The target is a bacterial PIN-like domain-containing protein.

Target sequence: MRTNYVLIDFENVQPERLAVLAKDHFKILVFVGANQSKLVFDTVSVIQQLGDKAQYIKIAGSGPNALDFHIAFYIGQLAASDPTGFFHIISKDKGFDPLIQHLKDKKIFAARTEQVVREFR

Starting binder: MSEEIKKMNRPELIVELADLGMAAMRETGKEIPMPPFPGQDEKDLDIIREYIIEGYEELRKKQ

Computed backbone of the complex, before any changes:
Amino acid sequence: MRTNYVLIDFENVQPERLAVLAKDHFKILVFVGANQSKLVFDTVSVIQQLGDKAQYIKIAGSGPNALDFHIAFYIGQLAASDPTGFFHIISKDKGFDPLIQHLKDKKIFAARTEQVVREFR
Amino acid sequence: MSEEIKKMNRPELIVELADLGMAAMRETGKEIPMPPFPGQDEKDLDIIREYIIEGYEELRKKQ
């Protein structure tokens, strides 16, 4: 079974969509900004419900560039450790599209979607 | 090499940072956390450029 990695900004989590991924073949990386000053209870609750399938990654630094660079660096490391994984970046930022194509050129399955969807499998 | 990285724009640096992460994992077998970046403007991109240059230099020394 191919592991599907979901890389998503905490601020963009839709709890009802994320809850559907409570299956063995998903690993969810939730990036949290350095200046995050509040928690959305439903979001934290669904991440807790996912247990060891989900992890928080605290972004060192702030601003939109910090998020992008953290996602890129972690995808690179994950792809090296699990070359058969499928890497999903949940973002409206088309600036990831060159990275997606770069990964595809290396035969690494990757996609960008604007929201978590049931059809990642 | 370092001159090419100094000219890279944000999408190119995103790609290069992913390649550095891939290379670091292949060489060390360990997940390496991202260092803090301010992330606010073009001067912040120089921090990323320097990190990538130094990262490849460190990996080259381990060959």

Every structure and binding outcome described here comes from computation, and none has been measured.

What happens when the starting binder takes P36Y/D41E/D44E? The mutations are predicted to strengthen binding, and this variant becomes the incumbent, the design to beat. In the binder's loop, Y36 keeps proline's contact with target A60 and adds G61. On helix 3, E41 reaches target P64, while E44, at a position that had no steady partner, meets target G63 and hydrogen bonds to both the backbone and side chain of N65. Glutamate's extra methylene plausibly supplies the reach, though no single mutation can claim the gain.

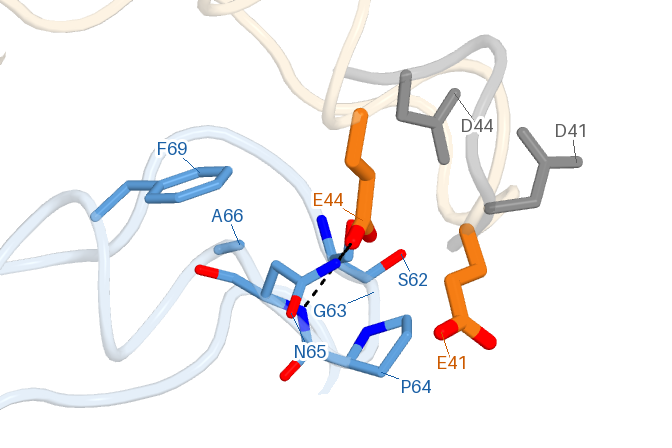
D44E and D41E beside target G63, P64 and N65, with old side chains gray, new ones orange and target residues blue. The close-ups each come from a single predicted structure, whose polar contacts are dashed; the text counts only contacts that most of the models share.

How does M25L/F37I fare on that background? It is expected to hurt, so the incumbent stays. On helix 2, L25 retains target Q77 and A80 and adds S81. In the loop, I37 preserves the backbone hydrogen bonds to target A60 and S62 but loses phenylalanine's contact with H70. A β-branched residue may sit less comfortably here, but these small changes do not single out a cause.

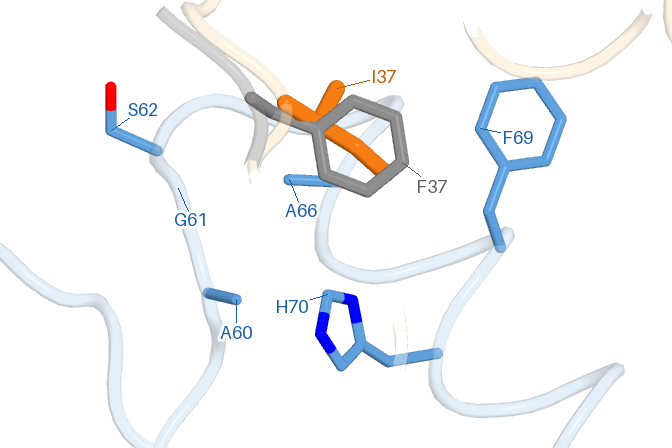
F37I among target A60, S62, A66, F69 and H70.

What if L20E/G21D puts two acids on helix 2? Binding is predicted to weaken sharply, and the variant cannot be placed reliably on the target. In the incumbent, L20 rests against target F73, and G21 lies just within reach of target F73, G76 and Q77. Carboxylates in this close, partly nonpolar space would probably have to shed water with no positive charge to compensate.

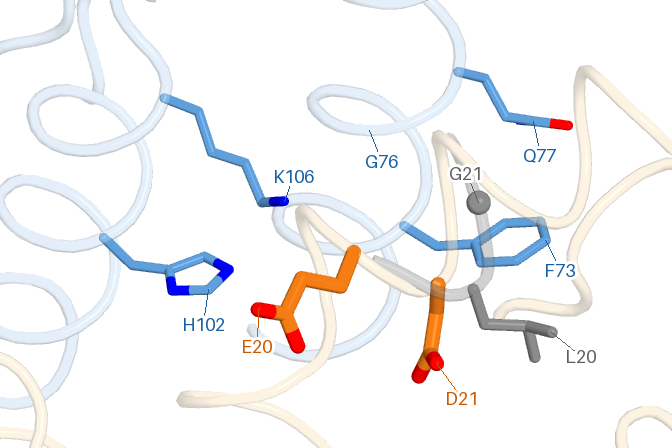
G21D and L20E, overlaid on the earlier design's pose, near target F73, G76 and Q77.

What comes of the conservative pair M34L/Y51F? It is expected to enhance affinity, and both mutations join the incumbent. Loop residue L34 holds on to target H70 and F73 while giving up methionine's contact with F69. On helix 3, F51 meets target F73 just as tyrosine did. No new contact explains the gain, though a less flexible chain and a ring without a hydroxyl may suit this aromatic patch.

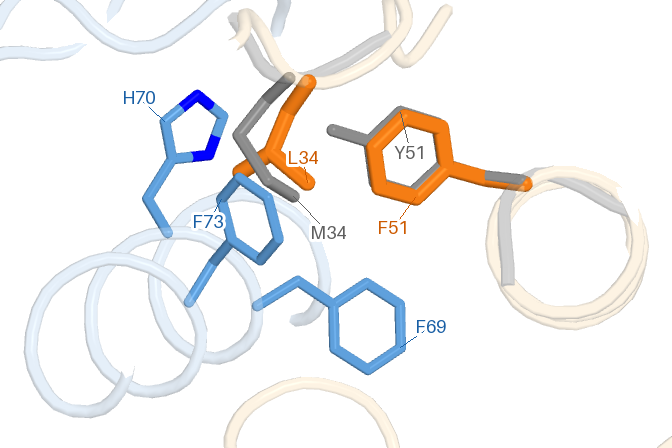
M34L and Y51F around target F69, H70 and F73.

Does R10H/I32R/L34F change the picture? The predicted effect is negative. On helix 2, R10 formed salt bridges with target D68 and D93; the shorter, mostly neutral H10 hydrogen bonds to target N65 and D68 but makes neither bridge. Binder R32 keeps isoleucine's contacts, and F34 adds target F69. Binder V15 also slips away from target P98 and L99, so the cost could lie in packing as well as charge.

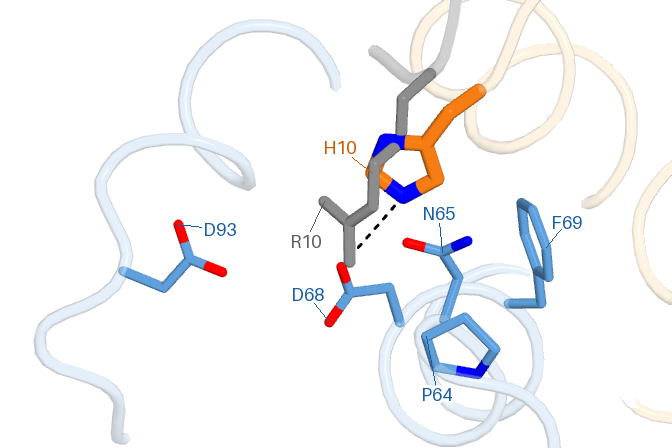
R10H near target N65, D68, F69 and D93.

Where does D19S/P38I/E41D lead? It is expected to reduce affinity greatly. On helix 2, S19 still hydrogen bonds to target H102 but no longer lies snugly against it as aspartate did. Binder I38, like the proline, only grazes target S62, and D41 loses a faint contact with target N65. Removing a charge near target K106 or a loop-stiffening proline might matter, but the contacts hardly explain so large a drop.

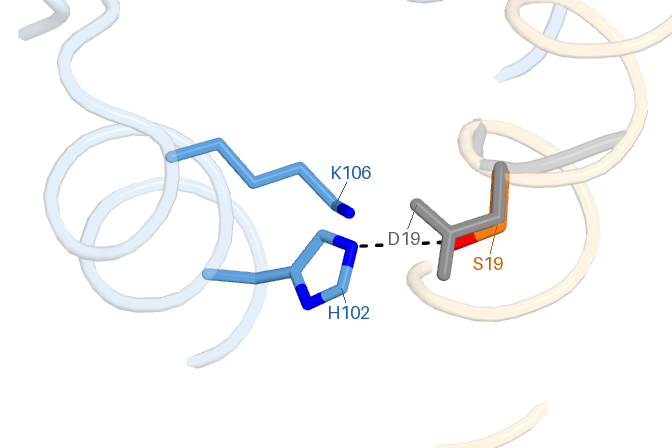
D19S beside target H102 and K106.

What about redistributing nonpolar bulk along helix 2 with I14A/V15L/A18V? This is predicted to weaken binding. I14 spanned target F69 and L99, whereas alanine reaches only F69. Binder L15 lets go of target P98, V18 settles against target A72 and H102, and binder R10 loses its bridge to target D93. Added bulk at 18 may not make up for the hollow left at 14.

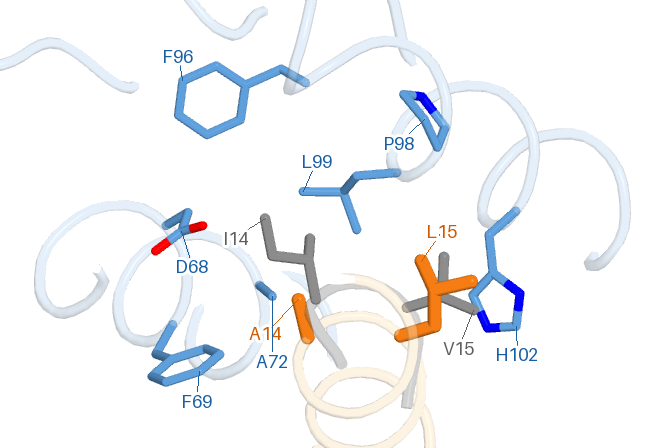
V15L and I14A facing target F69, P98, L99 and H102.

How does the binder respond to V15T/Y36R/E41L? The combination is expected to hurt. V15 touched target P98, L99 and H102, but threonine, similar in shape and more polar, retains only H102. Binder R36 keeps target G61 and loses A60, while L41 remains at the fringe of target N65. A reasonable inference is that a hydroxyl is a poor match for the nonpolar surface facing position 15.

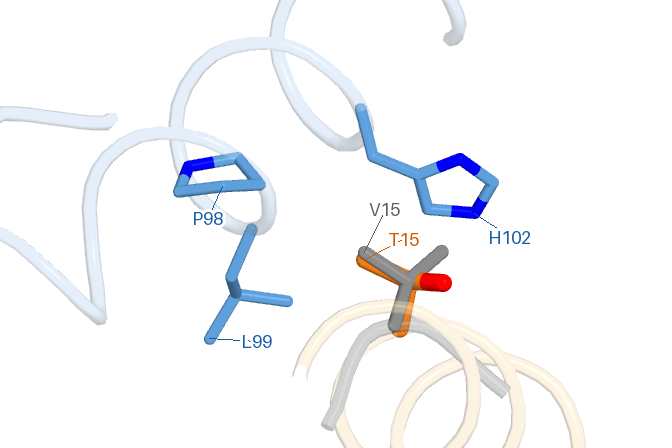
V15T opposite target P98, L99 and H102.

What should we expect from L34H/Y36W/E44L/F51I? The predicted effect is strongly negative. Binder H34 loses target H70, and neither W36 nor I51 finds a steady partner. L44 exchanges glutamate's hydrogen bond to target N65 for nonpolar contact with A66 and F69. The variant seems to thin the cover around target F73 while removing a polar anchor, and those costs cannot be separated.

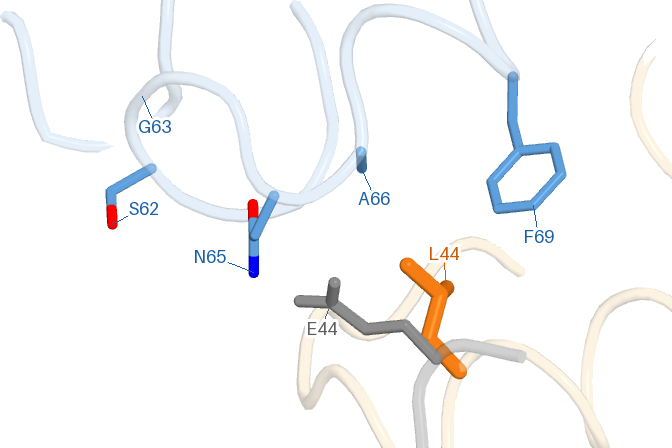
E44L near target N65, A66 and F69.

And G21A/M22I/F37L? Predicted binding is essentially unchanged, so the incumbent remains. The new methyl of A21 fits against target F73, G76 and Q77, which glycine only skimmed. Binder I22 trades target A80 and I108 for K106, and L37 loses target H70 and the backbone bond to S62. Gains and losses may cancel, and position 21 appears to have room for a small nonpolar group.

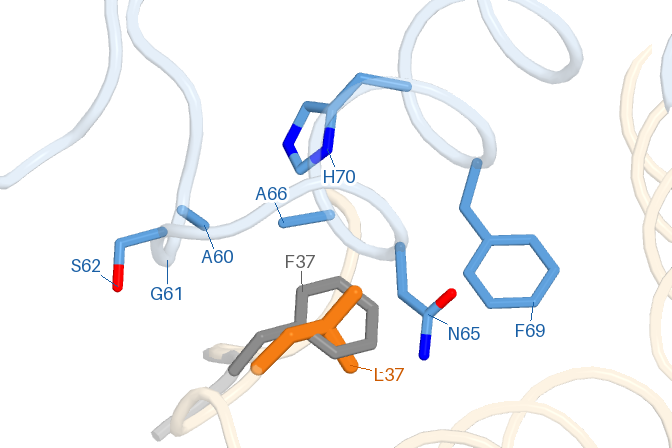
F37L alongside target A60, S62, A66, F69 and H70.

What does A18H/F37Q do? It is expected to leave affinity about the same and is not carried forward. Where alanine made only glancing contact, H18 nestles among target A72, I75, G76, L99 and L103. Binder Q37, however, loses all of phenylalanine's steady contacts, backbone bonds included. A neutral total may thus conceal a gain at one site and a loss at another.

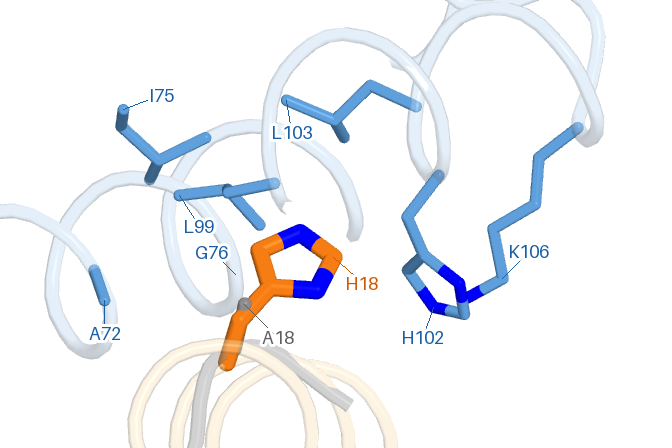
A18H among target A72, I75, G76, L99 and L103.

How does helix 2 take L20P/M25E? These mutations are expected to hurt badly. The binder shifts on the target, with P20 meeting target A79, A80 and K106 in place of leucine's partner F73. E25 loses methionine's hold on target Q77 and A80, and binder D19 parts from target H102. Proline cannot donate a backbone hydrogen bond, so distortion of the helix is a likely contributor.

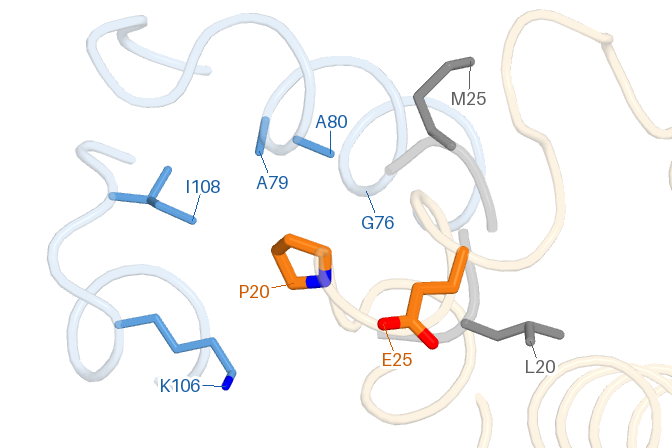
L20P and M25E near target A79, A80 and K106, with the earlier binder overlaid on the variant's pose.

What if that glutamate comes in different company, as P11Q/M25E/P35L? Binding is again predicted to be much weaker. This time E25 lies against target Q77, A80 and S81, Q11 draws closer to target G95 and P98, and L35 stays peripheral. Yet the loop loses backbone hydrogen bonds from binder I32 to target Q77 and from binder F37 to target A60. P35 may have been shaping that loop, and the charge at 25 also remains suspect.

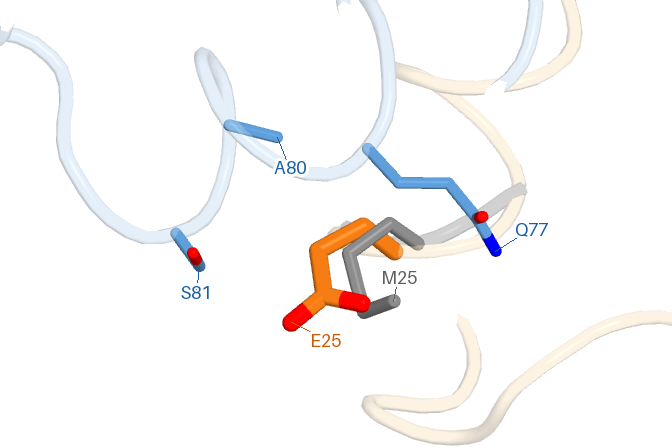
M25E beside target Q77, A80 and S81.

What is the result of P11I/V15L/I32R/F37L? It is expected to enhance affinity, and this variant becomes the incumbent. I11 presses against target P98, which proline only brushed and which L15 now releases. R32 preserves the contact with target F73 and the backbone bond to Q77. L37 gives up target H70 but extends its backbone pairing from A60 and S62 to G63. The gain comes even though binder R10 loses its bridge to target D93. Three of these mutations appeared in discarded variants, a reminder that a group's outcome is no verdict on each member.

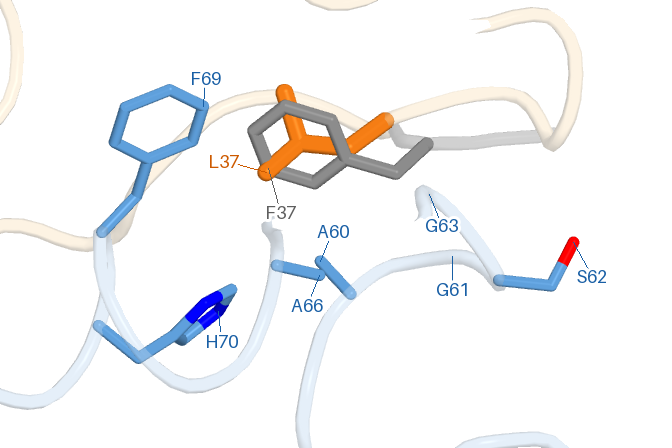
F37L with target A60, S62, G63, A66 and F69.

Which way does L13K/E31A move things? The predicted effect is large and negative. On helix 2, K13 still meets target F69, but brings a charge where leucine offered only hydrocarbon. A31 cannot reach target Y74 as glutamate did. Further along the loop, binder R32 leaves target F73 and binder L37 loses its backbone bonds to target A60 and S62. Binder R10 regains its bridge to target D93, apparently too little compensation.

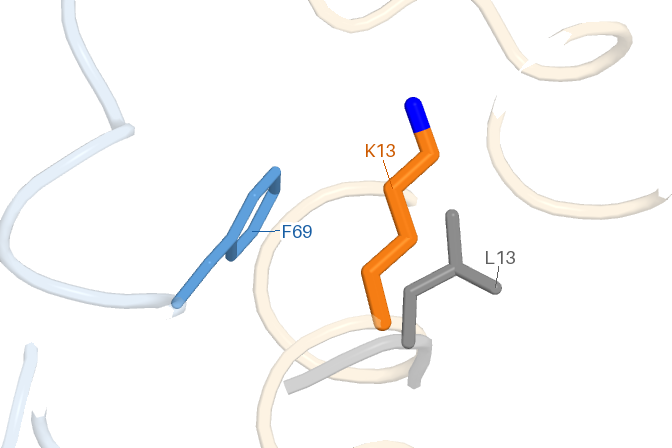
L13K next to target F69.

What follows from shortening three side chains with R26N/E31D/R32G? Affinity is expected to fall steeply. Binder R26, E31 and R32 leaned on target A80, Y74 and F73, respectively, and their replacements make only faint contact with the target. The backbone bond from position 32 to target Q77 also disappears. Long charged residues can pack through their carbon stems, which probably matters here, and glycine may loosen the loop as well.

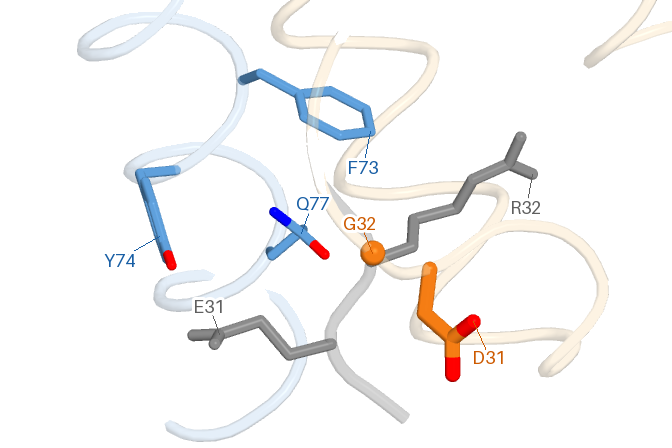
R32G and E31D near target F73, Y74 and Q77.

How about I11M/L34S? It is predicted to weaken binding considerably. M11 maintains isoleucine's contact with target P98. In the incumbent, however, L34 covers target F69, H70 and F73, whereas serine merely brushes A60 and H70. Leaving that aromatic patch to a small polar residue is the likelier cause, and binder L13 and I14 lose contacts too.

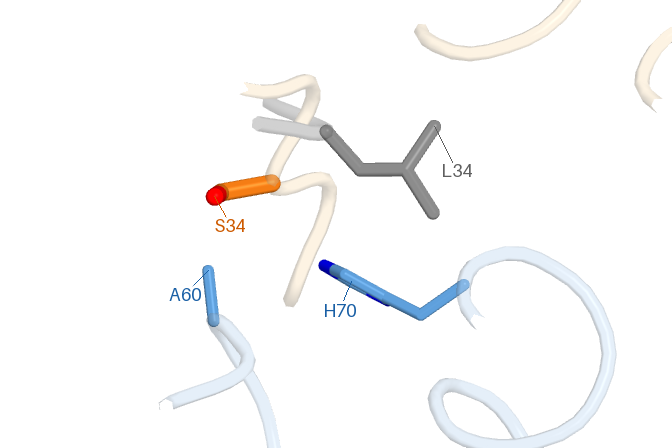
L34S near target A60 and H70, with the earlier binder overlaid on the variant's pose.

What does L15I/K30R/L45Y bring? It is expected to reduce affinity substantially. Binder I15 adds target P98, R30 loses a marginal contact with target Q77, and Y45 on helix 3 keeps target F69 while hydrogen bonding to N65. But the binder as a whole moves, detaching its R32 from target F73 and Q77 and its D19 from target K106. The bulkier tyrosine may be prying the interface out of register.

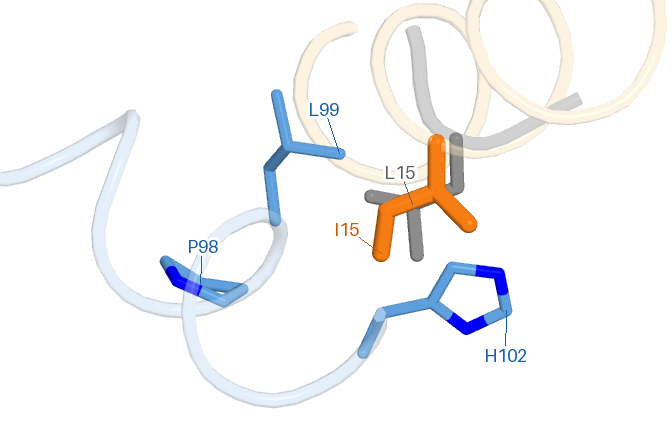
L15I facing target P98, L99 and H102.

The best design overall therefore carries P11I/V15L/I32R/M34L/P36Y/F37L/D41E/D44E/Y51F. It is predicted to bind far better than the starting binder, and its interface is modelled with confidence.

Final binder: MSEEIKKMNRIELILELADLGMAAMRETGKERPLPYLPGQEEKELDIIREFIIEGYEELRKKQ

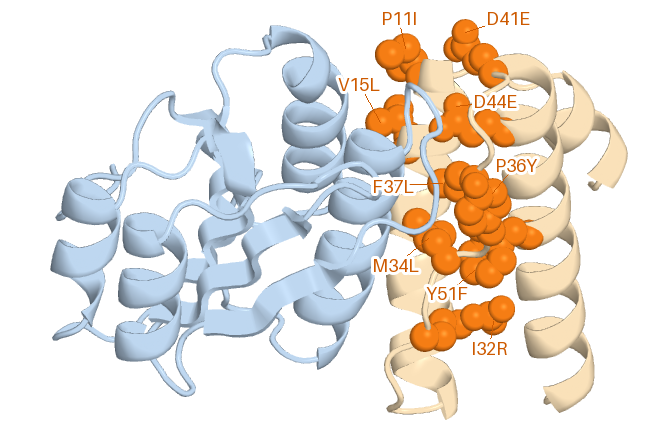
The final complex, with the target pale blue, the binder pale orange and side chains that differ from the start as orange spheres.

What, then, does this target want from a binder? The predictions favor nonpolar cover for target F69 and F73, supplied by binder L13, I14, L17, L20, L34, L37, L45, I48 and F51. Along helix 2, they favor hydrophobic side chains at 11, 14 and 15 against target P98, L99 and H102, and at 22 and 25 around target A80. Binder D19 adds polar links to target H102 and K106, and R10 pairs with target D68, while its bridge to D93 seems dispensable.

Around that core, the predictions favor reach and backbone pairing: glutamates at binder 41 and 44 for the target loop around N65, long side chains at binder 26, 31 and 32, and a loop that aligns the backbone of binder L37 with target A60, S62 and G63.

They disfavor variants that put charge at binder 13, 20, 21 or 25, proline in the middle of helix 2, polar residues at 15 or 34, or a bulky ring at 45, as well as those that replace the loop prolines at 35 and 38. Because every variant combines mutations, each of these preferences remains an inference.